Fitting a nanobody to a DIP2311-like C-terminal domain

This site posed a mixed chemical problem: greasy side chains lay among charged ones and beside exposed backbone, so a binder had to cover hydrophobic surface without stranding polar groups. The target was the C-terminal domain of a bacterial DIP2311-like transcriptional regulator. All structures and outcomes here were computed, and none was checked by experiment.

Target sequence: MAKVQLNERQLKVIKRMLQTDIKGFEGGISAKKYMSITSTSKATATRDLQHMFAIKALKQIGSGRSVRYELNL

Starting nanobody: QVQLQESGGGLVQAGGSLRLSCTYSGQGAEILAMGWFRQAPGKERETVATIRMATGYTQYADAVKGRFTISRDNAKDTVYLEMNSLKPEDTAVYYCASRSLLPGNYLSPNWGQGTQVTVSS

This is the structural model for those sequences.
Amino acid sequence: MAKVQLNERQLKVIKRMLQTDIKGFEGGISAKKYMSITSTSKATATRDLQHMFAIKALKQIGSGRSVRYELNL
Amino acid sequence: QVQLQESGGGLVQAGGSLRLSCTYSGQGAEILAMGWFRQAPGKERETVATIRMATGYTQYADAVKGRFTISRDNAKDTVYLEMNSLKPEDTAVYYCASRSLLPGNYLSPNWGQGTQVTVSS
């Protein structure tokens, strides 16, 4: 995978997931948690998470309203 | 900008132990996570173990839990994979990898060239 530029929201979330105790993120991050960290709309959070999934920075866990994302080293 | 160099592979009998080393460097890069991956002939590359560099949090594949330990030594810029109770099924090329943040907010994966581990019966 080639290097990919992250926006400031995505960077903030990635750093938070890597720099804190993962127990608060065990089972991954939801769109709601992403919104809380970045203070953005659900549409923007969904788009940002889907982008990080598409570039394989995240992997998807679950589906539908229970979808979450976990770091994909 | 991130460079990875593996060492420590070799031939060992079943039940034996090896320690792999991965030395990392890179100006201007923040290394966020590192890990070990392996690929056996005819199989897909799979995750073995990962470590988050800020917290030390580790994760392991089920197949290696209790036998392998990933660790780091920040003074030597090195991540280790200690492999105990080795089985023939552990035979593979082992790769060190990193996920790094580069200047300009680029997220970049890096891979080493790999080191062969062969476990004989």

Numbering runs sequentially along each chain, not by an antibody scheme. Edited residues always belong to the binder, and each round began from the running best.

Round 1 tried Y57Q+Y106G. Tyr57 in CDR2 had rested on target Ile22, and Tyr106 in CDR3 on target Lys3, Val4 and Gln5. Predicted binding was weaker. No reliable pose emerged, possibly because two broad aromatic surfaces vanished at once.

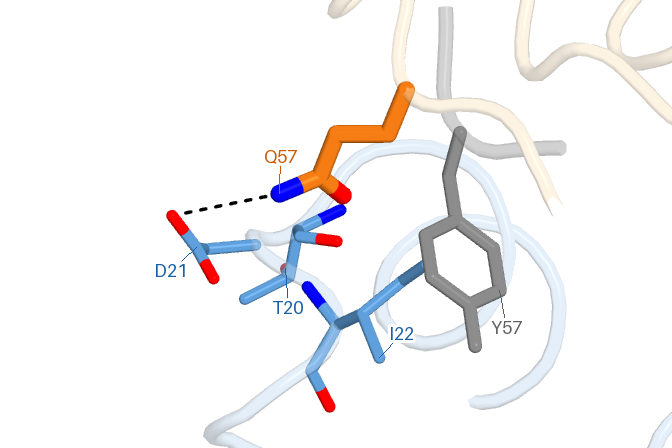
Y57Q beside target Thr20, Asp21 and Ile22, with the old side chain gray, the new one orange and target residues blue. The close-ups each come from a single predicted structure, whose polar contacts are dashed; only those that persist from model to model count as bonds in the text.

Round 2 paired Q59M+L102Y. Gln59 in CDR2 had hydrogen-bonded to target Glu70, while Leu102 in CDR3 grazed target Lys3. The pair was predicted to be tolerated, but was not kept. Neither replacement held a steady contact, and binder Asn105 slipped off target Leu11, so these contacts seemed dispensable here.

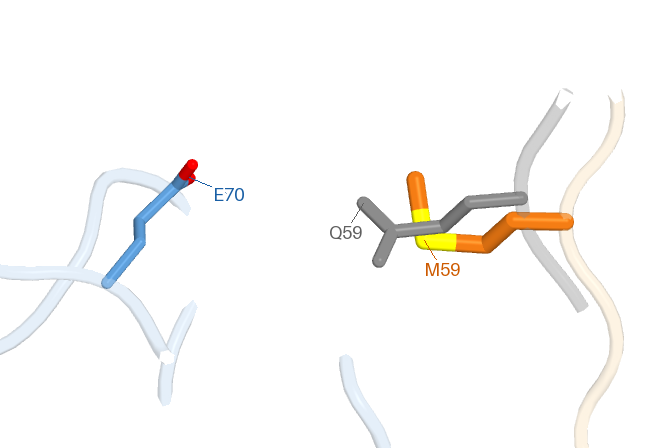
Q59M near target Glu70.

In round 3, R52I+Q59K replaced that glutamine again, along with CDR2's Arg52, which had bonded to the target's Met17 backbone and leaned on Leu18. The prediction hardly moved, and the starting design stayed. Ile52 retained only the Leu18 packing. Binder Lys59 formed a salt bridge with Glu70 but sat near the target's own Lys59, so attraction and repulsion may have cancelled.

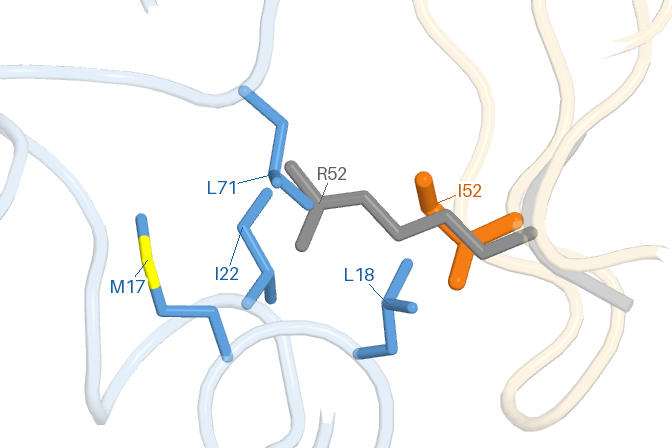
R52I among target Met17, Leu18, Ile22 and Leu71.

Round 4 brought G35D+R52G, changing a CDR1 glycine that skimmed target Leu73 and the arginine lying against Met17 and Leu18. This came out behind in the prediction, without a trustworthy pose. A carboxylate beside leucine or the missing side chain at 52 could each have been responsible.

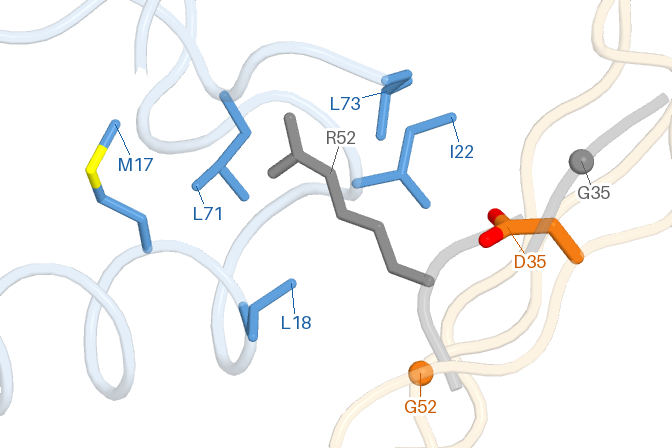
R52G and G35D with target Met17, Leu18, Ile22, Leu71 and Leu73.

Round 5 tested S98R+Y106A. Ser98 in CDR3 had brushed target Leu73, and Tyr106 had covered the target's Lys3 to Gln5. The edits were predicted to be damaging. Again the pose was uncertain; loss of the tyrosine ring was a recurring suspect, though arginine might also have crowded the site.

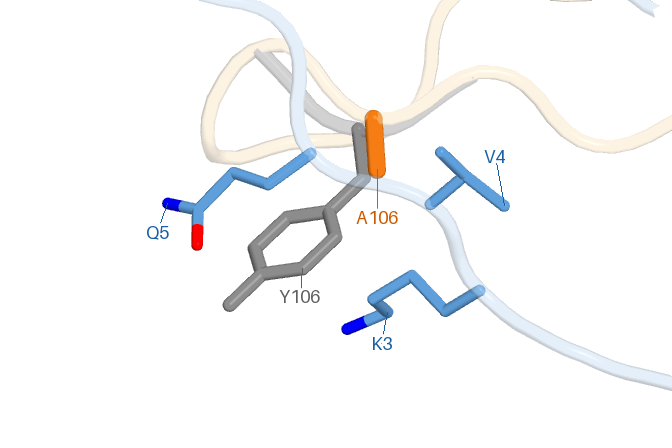
Y106A opposite target Lys3, Val4 and Gln5.

Round 6, R52Y+S108F, put rings in place of Arg52, at target Met17 and Leu18, and CDR3's Ser108, against target Lys3. Predicted binding was about the same, and neither edit was retained. Tyr52 spread over target Leu18, Ile22 and Leu71, Phe108 stayed on Lys3, and binder Ala97 reached Leu73. Extra packing perhaps offset the lost hydrogen bond.

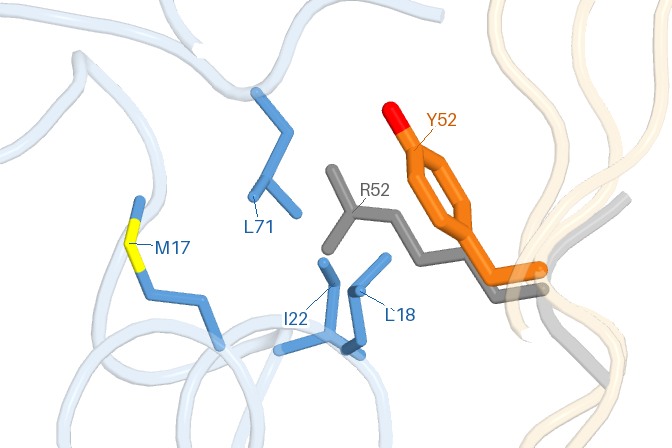
R52Y with target Met17, Leu18, Ile22 and Leu71.

Round 7 made two CDR3 swaps, L101I+L107I. Leu101 had touched target Leu11; Leu107 had paired backbones with target Val4 and packed against Leu6 and Ala57. The design was predicted to bind more tightly and became the running best. Both isoleucines kept those partners, while binder Pro109 eased off target Met1, so the contacts did not explain the gain.

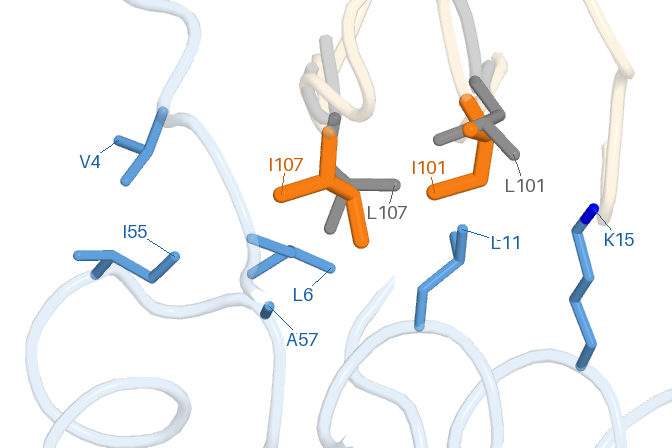
L107I and L101I amid target Val4, Leu6, Leu11, Lys15, Ile55 and Ala57.

Round 8 was the single edit P109R, at a CDR3 proline now only grazing target Met1 and Ala2. Predicted binding was stronger, and the edit was carried forward. Arg109 hydrogen-bonded to the backbone of target Asn72 and Leu73 and packed on the latter. Its length and hydrogen-bond donors, which proline lacks, probably let it engage the target's C-terminal tail.

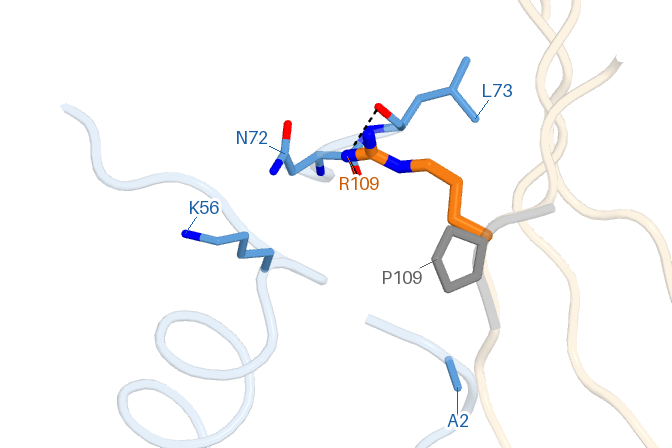
P109R with target Ala2, Lys56, Asn72 and Leu73.

Round 9 combined I107L+R109A. Ile107 had held the target's Val4 backbone and Leu6, and Arg109 its tail. The variant came out behind in the prediction. Leu107 added target Ala57 and Ala109 paired backbones with target Ala2, but the tail contacts disappeared and binder Ser108 left Lys3. Given round 8, losing arginine was the likelier cause.

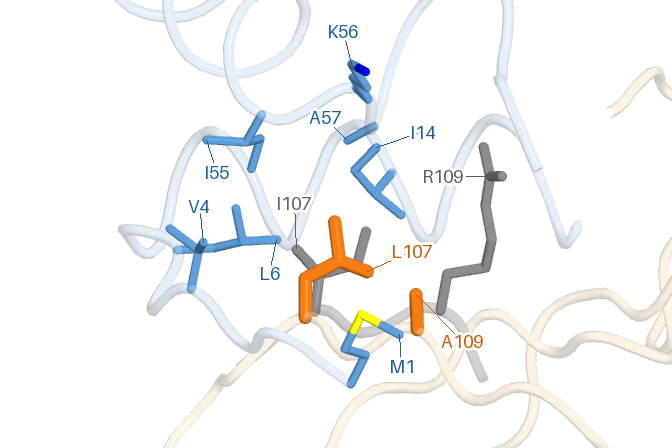
I107L and R109A with target Met1, Val4, Leu6, Ile14 and Ala57.

In round 10, S98M+I107V changed the serine near target Leu73 and the isoleucine on Val4 and Leu6. The nanobody was predicted to bind more weakly. Val107 preserved both contacts, but Met98 found no stable partner and framework Phe37 lost Leu73. Methionine may have disturbed that corner, or valine filled its space less well.

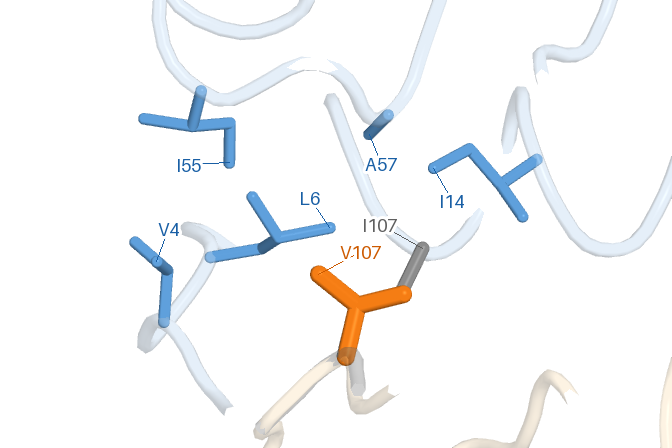
I107V among target Val4, Leu6, Ile14, Ile55 and Ala57.

Round 11 tried A33P+G35A in CDR1, where Ala33 had packed on target Leu73 and Gly35 had skimmed it. Predicted binding was weaker. Pro33 added target Leu18 and Ala35 still only brushed Leu73, leaving the loss unexplained by contacts; strain within the nanobody was one possibility.

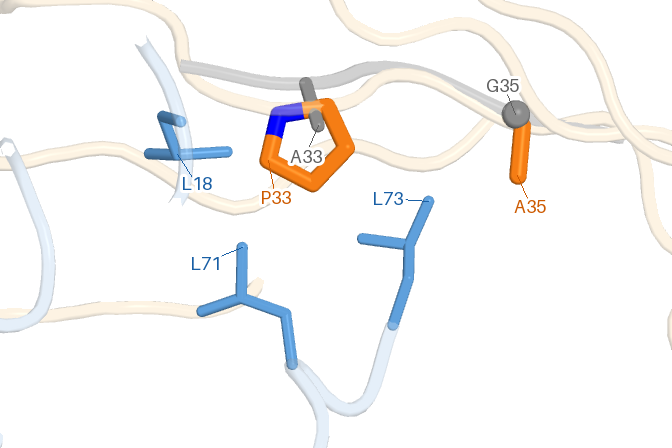
A33P and G35A near target Leu18, Leu71 and Leu73.

Round 12 introduced T55S+S98L. Thr55 in CDR2 had leaned on target Gln19, with Ser98 at the edge of Leu73. These were predicted to be tolerated, leaving the running best unchanged. Ser55 just reached target Leu18, and Leu98 stayed marginal. Binder Arg52 lost its Met17 bond while Ile107 gained Ala57, possibly an even trade.

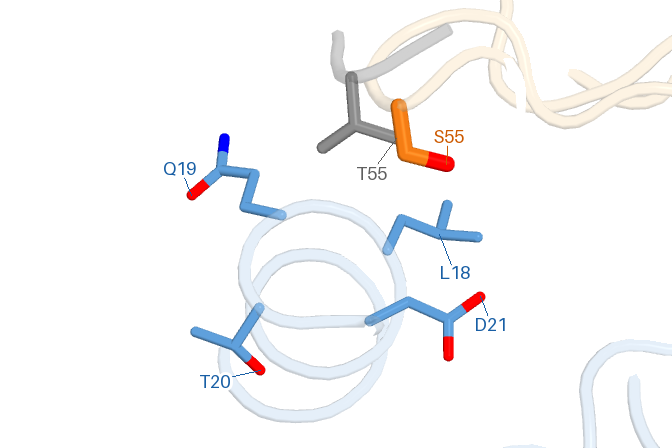
T55S beside target Leu18, Gln19, Thr20 and Asp21.

Round 13 joined R99L+I107L. Arg99 in CDR3 had bonded to the backbone of target Lys56 and Asn72, while Ile107 held Val4 and Leu6. The pair was predicted to be advantageous and became the running best. Leu99 lightly touched target Met1, Leu18 and Leu73, and Leu107 added Met1 and Ala57. Binder Arg109 traded its Leu73 bond for backbone pairing with Ala2, and Ser108 left Lys3. With Arg109 already serving Asn72, a second arginine may have been surplus, though neither edit was tested alone.

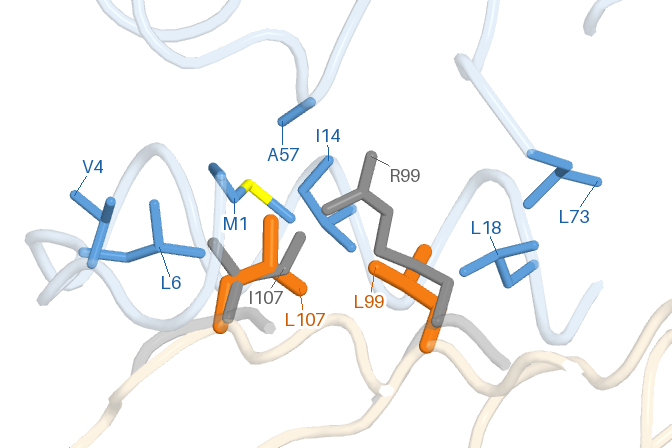
I107L and R99L with target Met1, Val4, Leu6, Leu18, Ala57 and Leu73.

Round 14 tested Y106S+R109W. Tyr106 had spanned target Lys3 to Gln5, and Arg109 had linked Met1, Ala2 and Asn72. The prediction put this variant behind. Ser106 kept only Lys3 and Trp109 only Met1. Although binder Ile101 gained target Lys15, that apparently could not replace the lost packing and hydrogen bonds.

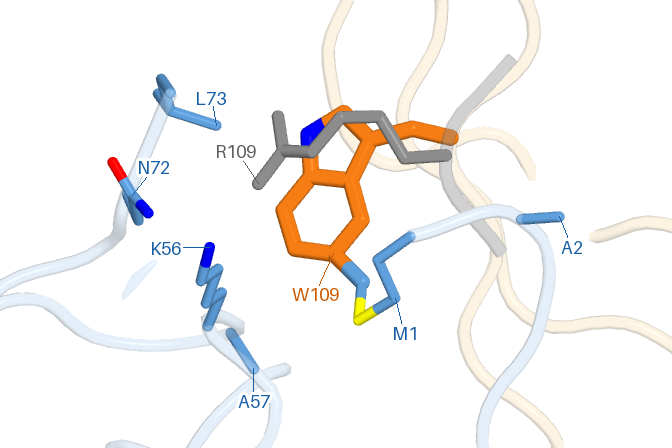
R109W with target Met1, Ala2, Lys56, Ala57, Asn72 and Leu73.

In round 15 came L102K+N105S. Leu102 now packed on target Lys3, while CDR3's Asn105 paired backbones with Leu6, bonded to Glu8 and touched Leu11. Predicted binding was weaker. Ser105 retained just the backbone bond, probably being too short for the rest, and Lys102 had no steady partner, perhaps repelled by Lys3.

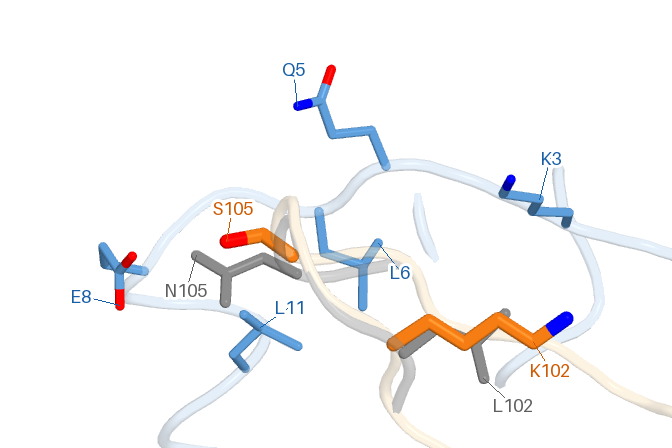
N105S and L102K with target Lys3, Gln5, Leu6, Glu8 and Leu11.

Round 16 made R52S+L107F. Arg52 had engaged target Met17, Leu18 and Ile22, and Leu107 had contacted Met1, Val4, Leu6 and Ala57. This design was predicted to bind far more weakly. Ser52 scarcely reached Leu18, and Phe107 exchanged Met1 for Ile14. Binder Glu30 and Ala54 lost Gln19, and Leu102 lost Lys3, suggesting that a gap at 52, a bulky ring at 107 or both had shifted the fit.

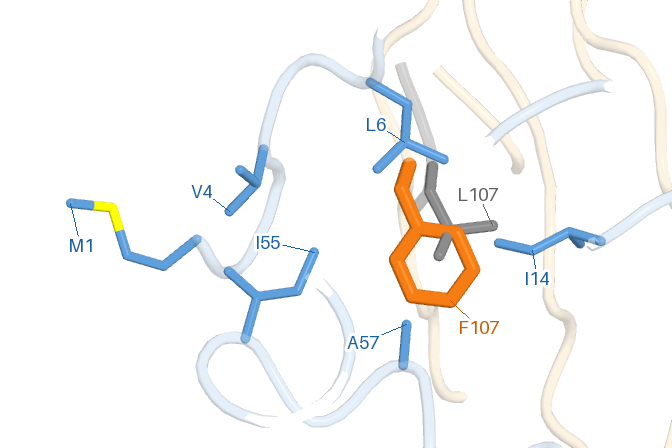
L107F among target Met1, Val4, Leu6, Ile14, Ile55 and Ala57.

The overall best came from round 13 and differed from the start by R99L+L101I+P109R. Its predicted binding was far stronger than the starting design's, with moderate confidence in the modelled interface.

Final nanobody: QVQLQESGGGLVQAGGSLRLSCTYSGQGAEILAMGWFRQAPGKERETVATIRMATGYTQYADAVKGRFTISRDNAKDTVYLEMNSLKPEDTAVYYCASLSILPGNYLSRNWGQGTQVTVSS

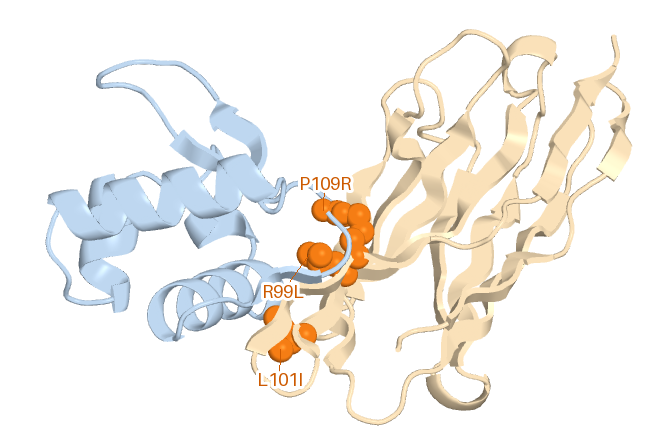
The whole final complex, with the target pale blue, the binder pale orange and side chains differing from the start as orange spheres.

The predictions favored a CDR3 lying along the target's N-terminal stretch, with backbone bonds from binder positions 104, 105, 107 and 109. They favored tyrosine at 106 over Lys3 to Gln5, leucine or isoleucine at 107 against Leu6, and asparagine at 105 reaching Glu8. Isoleucine at 101, on Leu11, and leucine at 99 each arrived with another edit. The cleanest evidence supported arginine at 109, reaching the backbone of the target's tail.

Elsewhere, the preferred design kept a large side chain at 52 over target Leu18, Tyr57 on target Ile22, Glu30 paired with target Lys15, and Phe37 and Thr50 against target Leu73. The edits to avoid, all judged in pairs, were small residues at 52, 105 or 106, replacements for Gly35 or Arg109, lysine at 102, and valine or phenylalanine at 107.